A glutamate sits on a strand of the quinol monooxygenase YgiN from Stackebrandtia, its charged side chain sharing a site with alanine, valine and methionine. That site is the target for a nanobody of 117 residues. The structures and the effects on binding described here are all computed predictions, and none has been measured.

The target sequence, which may be one domain of the protein, is MIIVHAEVRLLPEHRDAGLRLLRELAERTRSGDRGCLEYRYHVDVDDPLRLVCVEVWTDEAALREHLAAPHMNDPRSRFSEYTDGSEQVRVYRAEPVRPEAITG

The starting nanobody is EVQLVESGGGLVQPGGSLRLSCVGSGRGFFTWTMGWYRQAPGQEPEFLARISMYGGTNYADSVKGRFTISRDLAKSTVYLQMDYLKPEDTAVYYCNAYSESTGDEAWGQGTQVTVSS

A model of the two together, with the target as the first chain:
């Protein structure tokens, strides 16, 4: 499975509009994108403008399809106007483990 | 490993336009942050532009409004559209790829851009 941490920072004057757009994007992704196991935005407790999307995908193909999907490439989107451009994305290949396998 | 091949360099007149291409390959390449740098003789390399996996872009102030980075995920290609070129833009242009997850980095071999009348 593939884990993604996508960090963005919203501009203060656009925080509400940015949050609405990201909520809609996440709902669309969870309901419609093949192989989406998780897609959820979290707000940094120390910076209410900084968000990380925690994503879990079944495989690389699912993530690639997500990146190519129409809702991720909407020319009418105003999202770039809502951020400061400091986007950072980290991608990991991972397997779930049972907690008892770690602790003994 | 990620491998990068630039193309599209050449000779162009001042005020002209040029489009550079960078074809990438390798496992997981489409997840890396891609960028462009340039180096003129006797100078330090200069960052120009970058684009993340989700399409967020950043530009150096020296090229904002004239250069545009973009990519085509299906072709594994990143582009640098350069407009209103000046003699000062003459340099070797390098494609760069960077994984924020691992710190791994890859560079192309470079492509020459020469702006002269």

Residues are numbered sequentially along each chain, without an antibody numbering scheme. Each step makes substitutions in the reference, the best design so far.

We begin with S52H, M53F and E100Q. In the binder's CDR2, Ser52 hydrogen-bonds to target Glu87, and Met53 lies against target Leu63, Leu67, Val89 and Val91; in CDR3, Glu100 touches target Gln88. Would this variant be predicted to bind more weakly than the reference, or more strongly? More weakly, so it is set aside. Phe53 adds target Val4 and Gln100 bonds to the backbone of target Val89, but His52 loses the serine's hydrogen bond. That loss may matter, though the three effects cannot be separated.

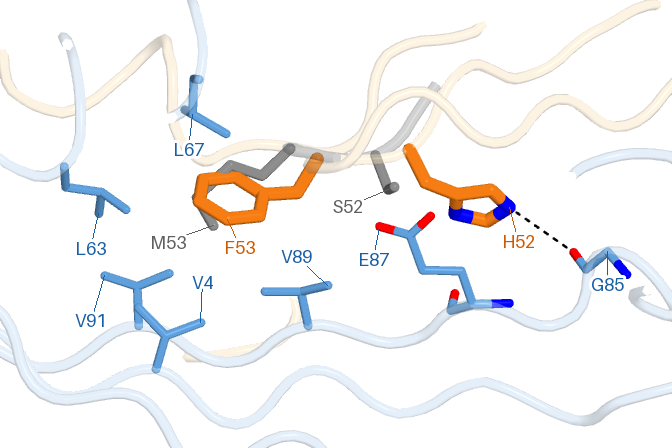
M53F and S52H near target Leu63, Leu67, Glu87 and Val89, with old side chains gray, new ones orange and target residues blue. In every panel, a dashed line is a polar contact in that particular model; some don't hold up in repeat predictions, and the text doesn't count them.

Next come F30G, G56Y and N58P. Binder Phe30, in CDR1, rests on the target's helical Leu63, Arg64 and Leu67. In CDR2, the Gly56 backbone bonds to target Glu87, and Asn58 grazes target Gly85. Do these substitutions improve predicted affinity? No, it drops sharply, and no reliable bound arrangement emerges. Removing the ring or stiffening CDR2 with proline could each be responsible.

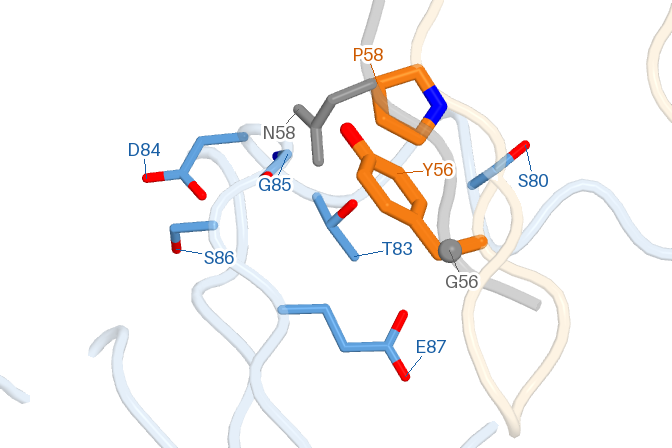
G56Y and N58P beside target Ser80, Gly85 and Glu87.

E100D shortens the binder's acidic side chain next to target Gln88. How does this variant fare in the prediction? About equally, and the reference stays. Asp100 bonds to the backbone of target Val89, while elsewhere binder Arg27 pairs with target Glu60 and binder Tyr54 loses its bond to target His66. These and other small shifts may cancel.

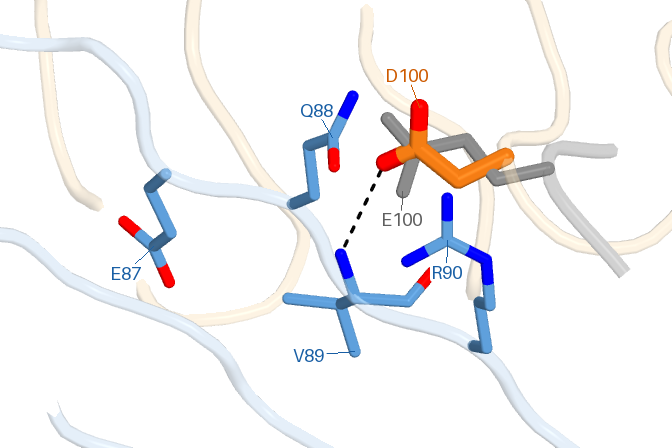
E100D beside target Gln88, Val89 and Arg90.

Consider F30P, S52R and G55E, which replace the binder's ring on the target helix, its serine bonded to target Glu87, and a CDR2 glycine that skims the same glutamate. What happens to the computed favourability of binding? It falls steeply, leaving no trustworthy pose. Lost packing, crowding by arginine and a new acid near target Glu87 are all plausible causes.

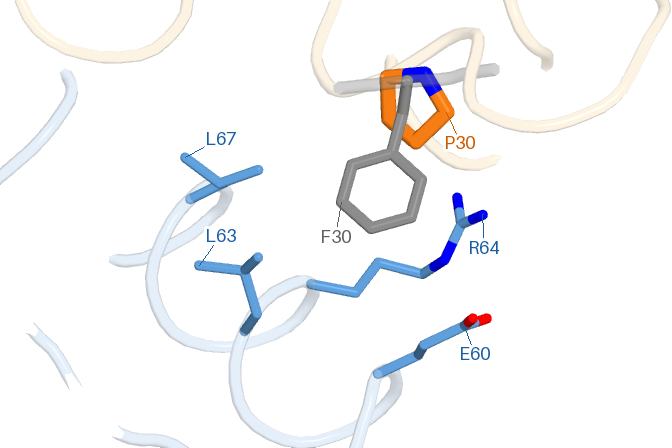
F30P against target Glu60, Leu63, Arg64 and Leu67.

Binder Thr31 touches target Val91, and binder Ser101 bonds to that valine's backbone. Binder Tyr54 lies among target Ala6, Leu67 and Met72, hydrogen-bonding to target Glu55 and His66. If the reference acquires T31Y, Y54M and S101D, which way would predicted binding move? Far downward. Tyr31 reaches target Glu60, Leu63 and Leu67, apparently displacing binder Phe30 from those leucines. Met54 finds nonpolar neighbours but offers target Glu55 no partner, and Asp101 loses the backbone bond. Any of these could contribute.

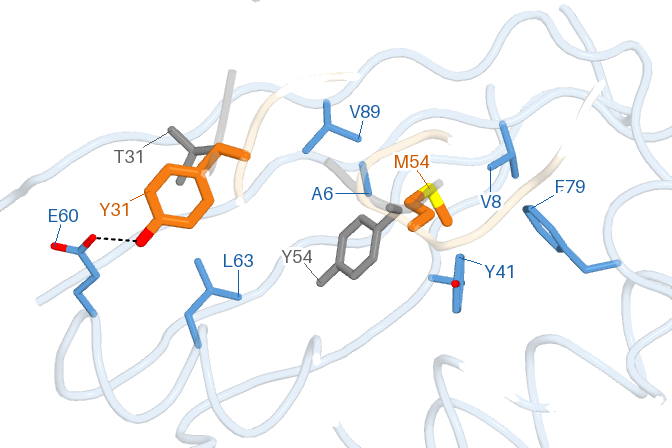
Y54M and T31Y among target Ala6, Val8, Glu60, Leu63 and Phe79.

Y54K changes only that binder tyrosine, whose hydroxyl meets target Glu55 and His66. Is it predicted to enhance affinity, reduce it or leave it alone? It enhances it, and the variant becomes the reference. Lys54 forms a salt bridge with target Glu55, the strand glutamate we started with, and a hydrogen bond with target Tyr39, while touching target Ala6, Met72 and Val89. Lysine probably suits this spot because its hydrocarbon stem passes nonpolar residues and delivers a positive charge to the acid. Binder Arg50 and Thr57 also gain bonds, to target Gly85 and Ser80 respectively.

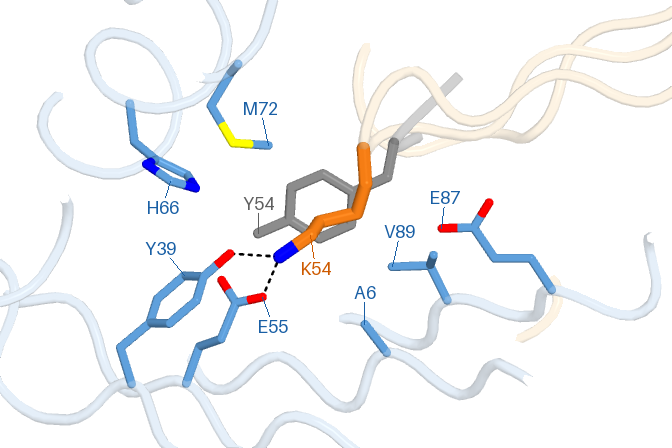
Y54K with target Ala6, Tyr39, Glu55, His66 and Met72.

R50A trims the CDR2 arginine that now bonds to the backbone of target Gly85. Would you expect weaker or stronger modelled binding? It comes out weaker, so arginine stays. Ala50 makes no lasting contact, and binder Thr57 and Asn58 also let go of target Ser80 and Gly85. The arginine seems to steady this whole edge of the interface.

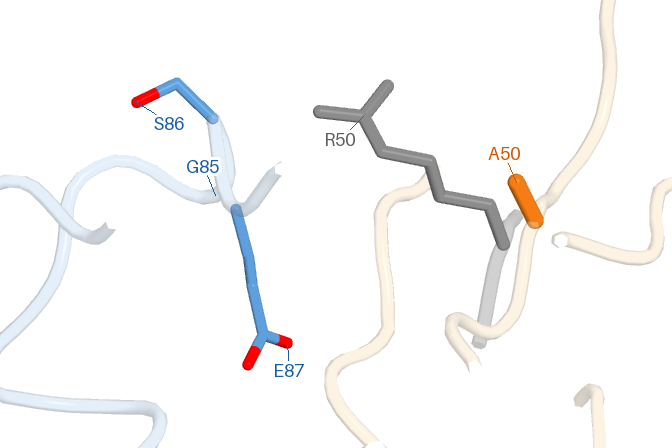
R50A beside target Gly85, Ser86 and Glu87.

Now take G56N, E100N and S101A. Binder Gly56 only brushes target Ser80 and Glu87, Glu100 lies on target Gln88 and Arg90, and Ser101 bonds to the backbone of target Val91. Does predicted affinity improve? Yes, and all three are carried into the new reference. Asn56 touches target Phe79 and bonds to target Glu87, Asn100 bonds to the backbone of target Val89, and Ala101 settles against target Arg90 and Tyr92. The short amides plausibly match these polar groups well, but no single substitution can claim the gain.

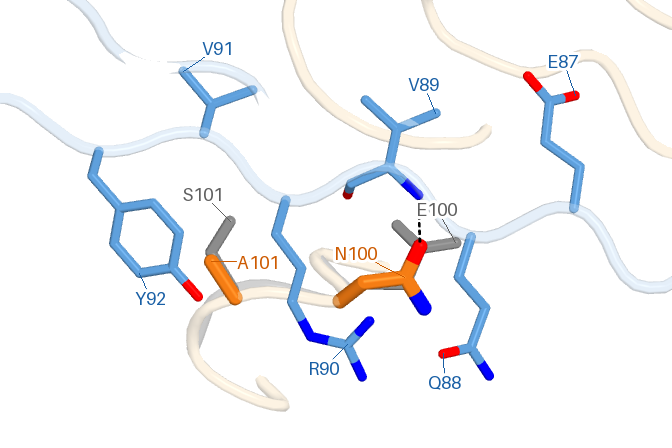
E100N and S101A along the target strand from Glu87 to Tyr92.

F30M, N100I and A101L replace the binder's ring on the target helix and both of those CDR3 residues along the target strand. How does the variant compare in the model? It fares much worse and has no dependable pose. Isoleucine cannot make a side-chain hydrogen bond, leucine may crowd the strand, and methionine lacks the ring's broad face; the blame is unresolved.

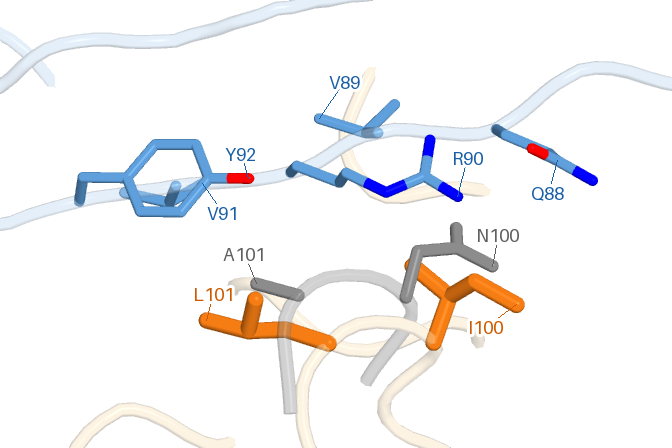
N100I and A101L next to target Gln88, Val89, Arg90 and Tyr92.

Binder Thr31 touches target Val91, Arg50 holds the backbone of target Gly85, and Met53 nestles among target Val4, Leu63, Leu67, Val89 and Val91. How do T31W, R50S and M53Y affect the computed favourability of binding? It goes down a long way, and the model cannot place the binder with confidence. Two larger side chains may overfill the site, while shortening Arg50 has already proved costly alone.

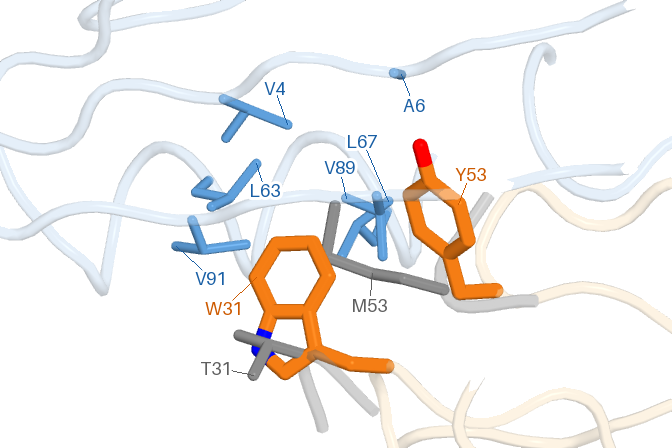
M53Y and T31W among target Val4, Leu63, Leu67, Val89 and Val91.

Suppose the reference acquires S52N, changing the binder serine bonded to target Glu87. Where would predicted binding go? Downward. Asn52 touches target Val89 instead, and neighbouring binder Asn56 loses its own bond to the glutamate. Being polar is apparently not enough here, and the serine's small size may matter too.

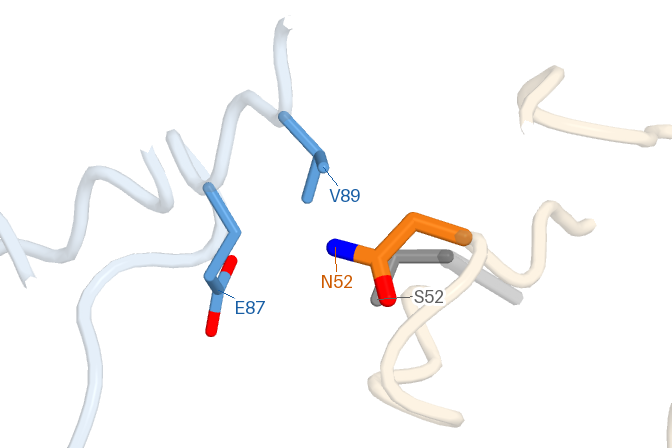
S52N between target Glu87 and Val89.

N58S shortens the binder residue resting on target Gly85. Would you class it as enhancing, reducing or neutral for predicted affinity? Neutral, so the reference keeps asparagine. Ser58 hardly reaches the glycine, which suggests that this peripheral contact contributes little.

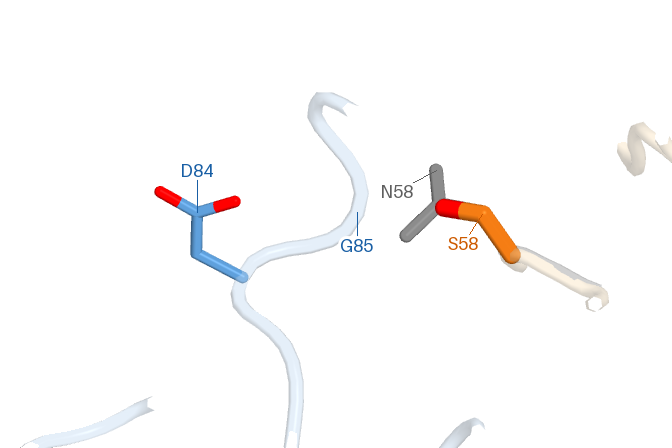
N58S near target Asp84 and Gly85.

M53W puts tryptophan in place of the binder methionine held in the target's hollow of valines and leucines. Is the variant predicted to bind more weakly or more strongly? Much more weakly. Trp53 keeps most of those neighbours but loses target Val91, and binder Asn100 loses its bond to the backbone of target Val89. The rigid double ring probably shifts the binder where a flexible methionine can adapt.

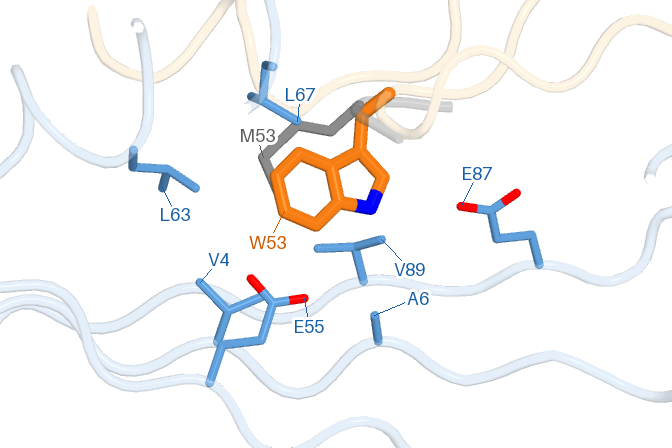
M53W among target Val4, Leu63, Leu67 and Val89.

F30S, K54G and N100R alter the binder's ring on the target helix, its salt bridge to target Glu55 and its bond to the backbone of target Val89. Does modelled affinity improve? No, it falls heavily, with no credible pose. Removing anchors from all three loops at once is a likely explanation, though it says little about each one.

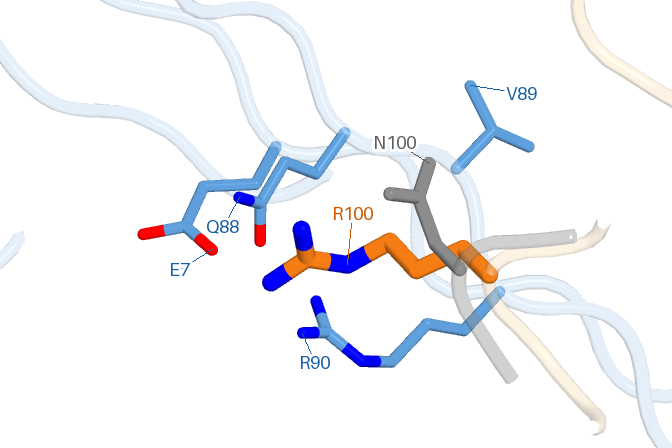
N100R, laid onto the earlier design's pose, near target Glu7, Gln88, Val89 and Arg90.

M53H offers the same target valines and leucines a histidine in place of the binder's methionine. How does it fare in the prediction? Far worse, and the binder finds no convincing position. A polar ring is probably expensive to bury among side chains that cannot hydrogen-bond to it.

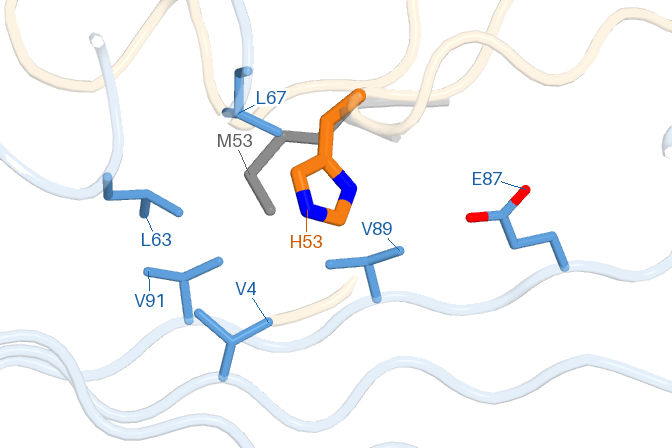
M53H among target Val4, Leu63, Leu67, Val89 and Val91.

F30D changes just the binder phenylalanine lying across target Glu60, Leu63, Arg64 and Leu67. What does it do to the computed favourability of binding? It lowers it greatly, again without a reliable pose. Aspartate cannot cover the leucines and may be repelled by target Glu60. Although target Arg64 is close, the patch appears to need a large nonpolar face.

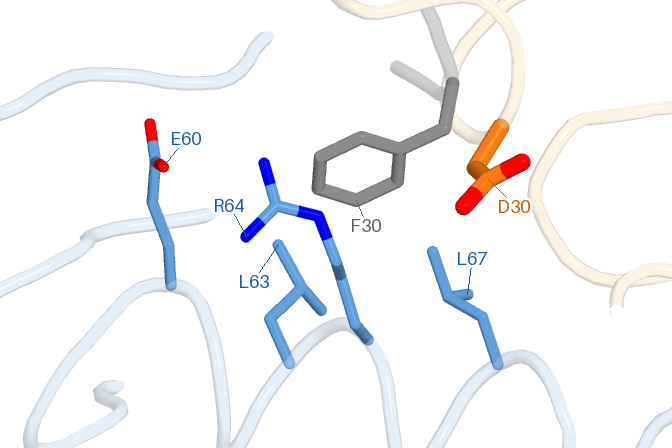
F30D against target Glu60, Leu63, Arg64 and Leu67.

If S52I replaces the binder hydroxyl bonded to target Glu87 with a branched hydrocarbon, which way does predicted binding move? It moves down. Ile52 touches target Glu87 and Val89 but cannot make the hydrogen bond, and binder Thr57 loses its bond to target Ser80. As with asparagine, new contact with the valine does not seem to repay the loss.

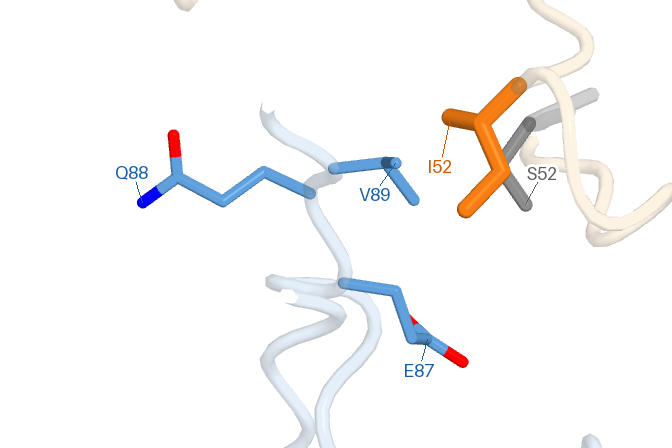
S52I beside target Glu87, Gln88 and Val89.

Binder Gly28, in CDR1, has no persistent target contact, while Asn100 bonds to the backbone of target Val89 and Ala101 touches target Arg90 and Tyr92. Are G28Y, N100I and A101M together predicted to enhance affinity, reduce it or be neutral? They reduce it greatly. Tyr28 bonds to target Arg93 and Met101 keeps the alanine's neighbours, but Ile100 loses the backbone bond. That loss and the added bulk are suspects, although the contacts do not fully explain so large a drop.

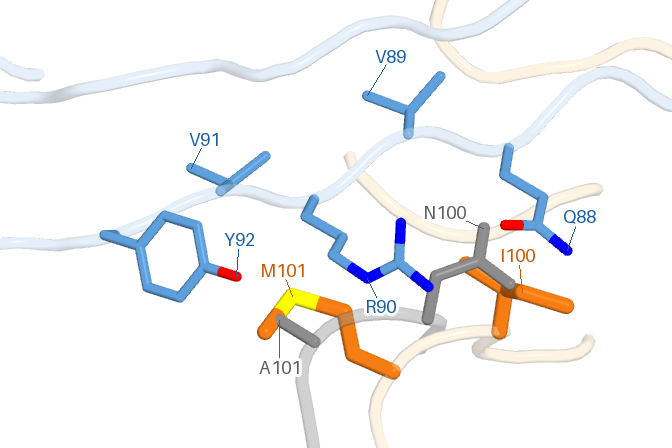
A101M and N100I along the target strand from Gln88 to Tyr92.

G28D gives the same unengaged binder glycine an acidic side chain. Would predicted binding be weaker or stronger? Stronger, and this variant becomes the reference. Asp28 forms a salt bridge with target Arg93. It also comes close to the like charge of target Glu60, and binder Lys54 slips off target Met72, but the new attraction appears to outweigh both.

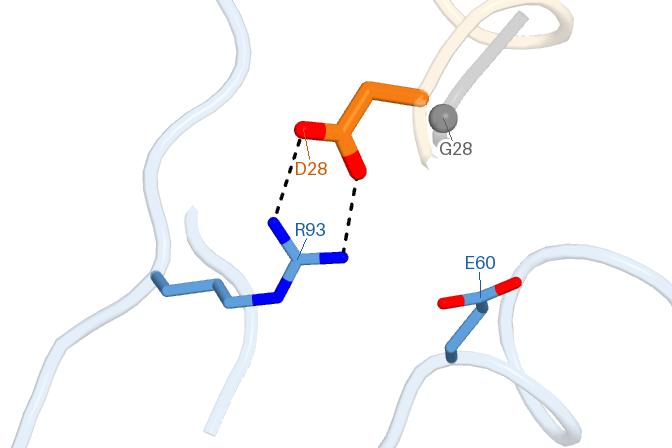
G28D between target Glu60 and Arg93.

The best design overall carries G28D, Y54K, G56N, E100N and S101A. It is predicted to bind far better than the starting nanobody, with a confidently modelled interface.

Its sequence is EVQLVESGGGLVQPGGSLRLSCVGSGRDFFTWTMGWYRQAPGQEPEFLARISMKGNTNYADSVKGRFTISRDLAKSTVYLQMDYLKPEDTAVYYCNAYSNATGDEAWGQGTQVTVSS

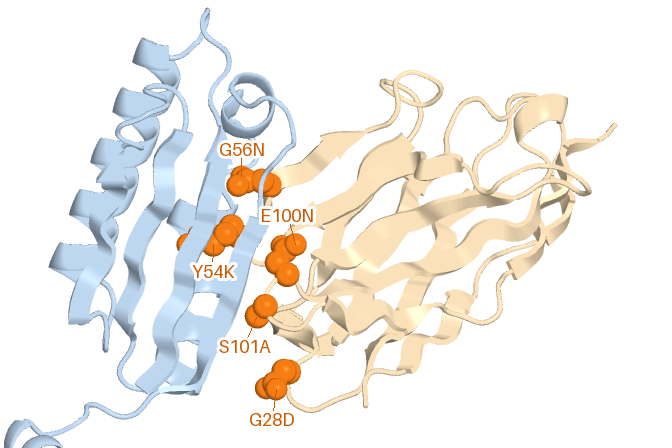
The whole final complex, with the target pale blue, the binder pale orange and the side chains that differ from the start as orange spheres.

What does this target want from a binder? The predictions favor a nonpolar core, with phenylalanine at binder position 30 across target Leu63 and Leu67, and flexible methionine at 53 between those leucines and the strand valines. They favor matched charges as well: lysine at binder position 54 for target Glu55, and aspartate at 28 for target Arg93.

Around these, the predictions favor hydrogen-bond donors of the right reach, namely binder Ser52 for target Glu87 and binder Arg50 for the backbone of target Gly85. Binder Asn56, Asn100 and Ala101 are favored as a set, and position 58 accepts serine about as well as asparagine.

The computed outcomes argue against an acid at binder position 30, a polar or oversized ring at 53, a larger residue at 52 and a short one at 50. Bulky replacements at binder positions 31, 100 and 101 also fared poorly, though always alongside other substitutions, so that warning is less certain.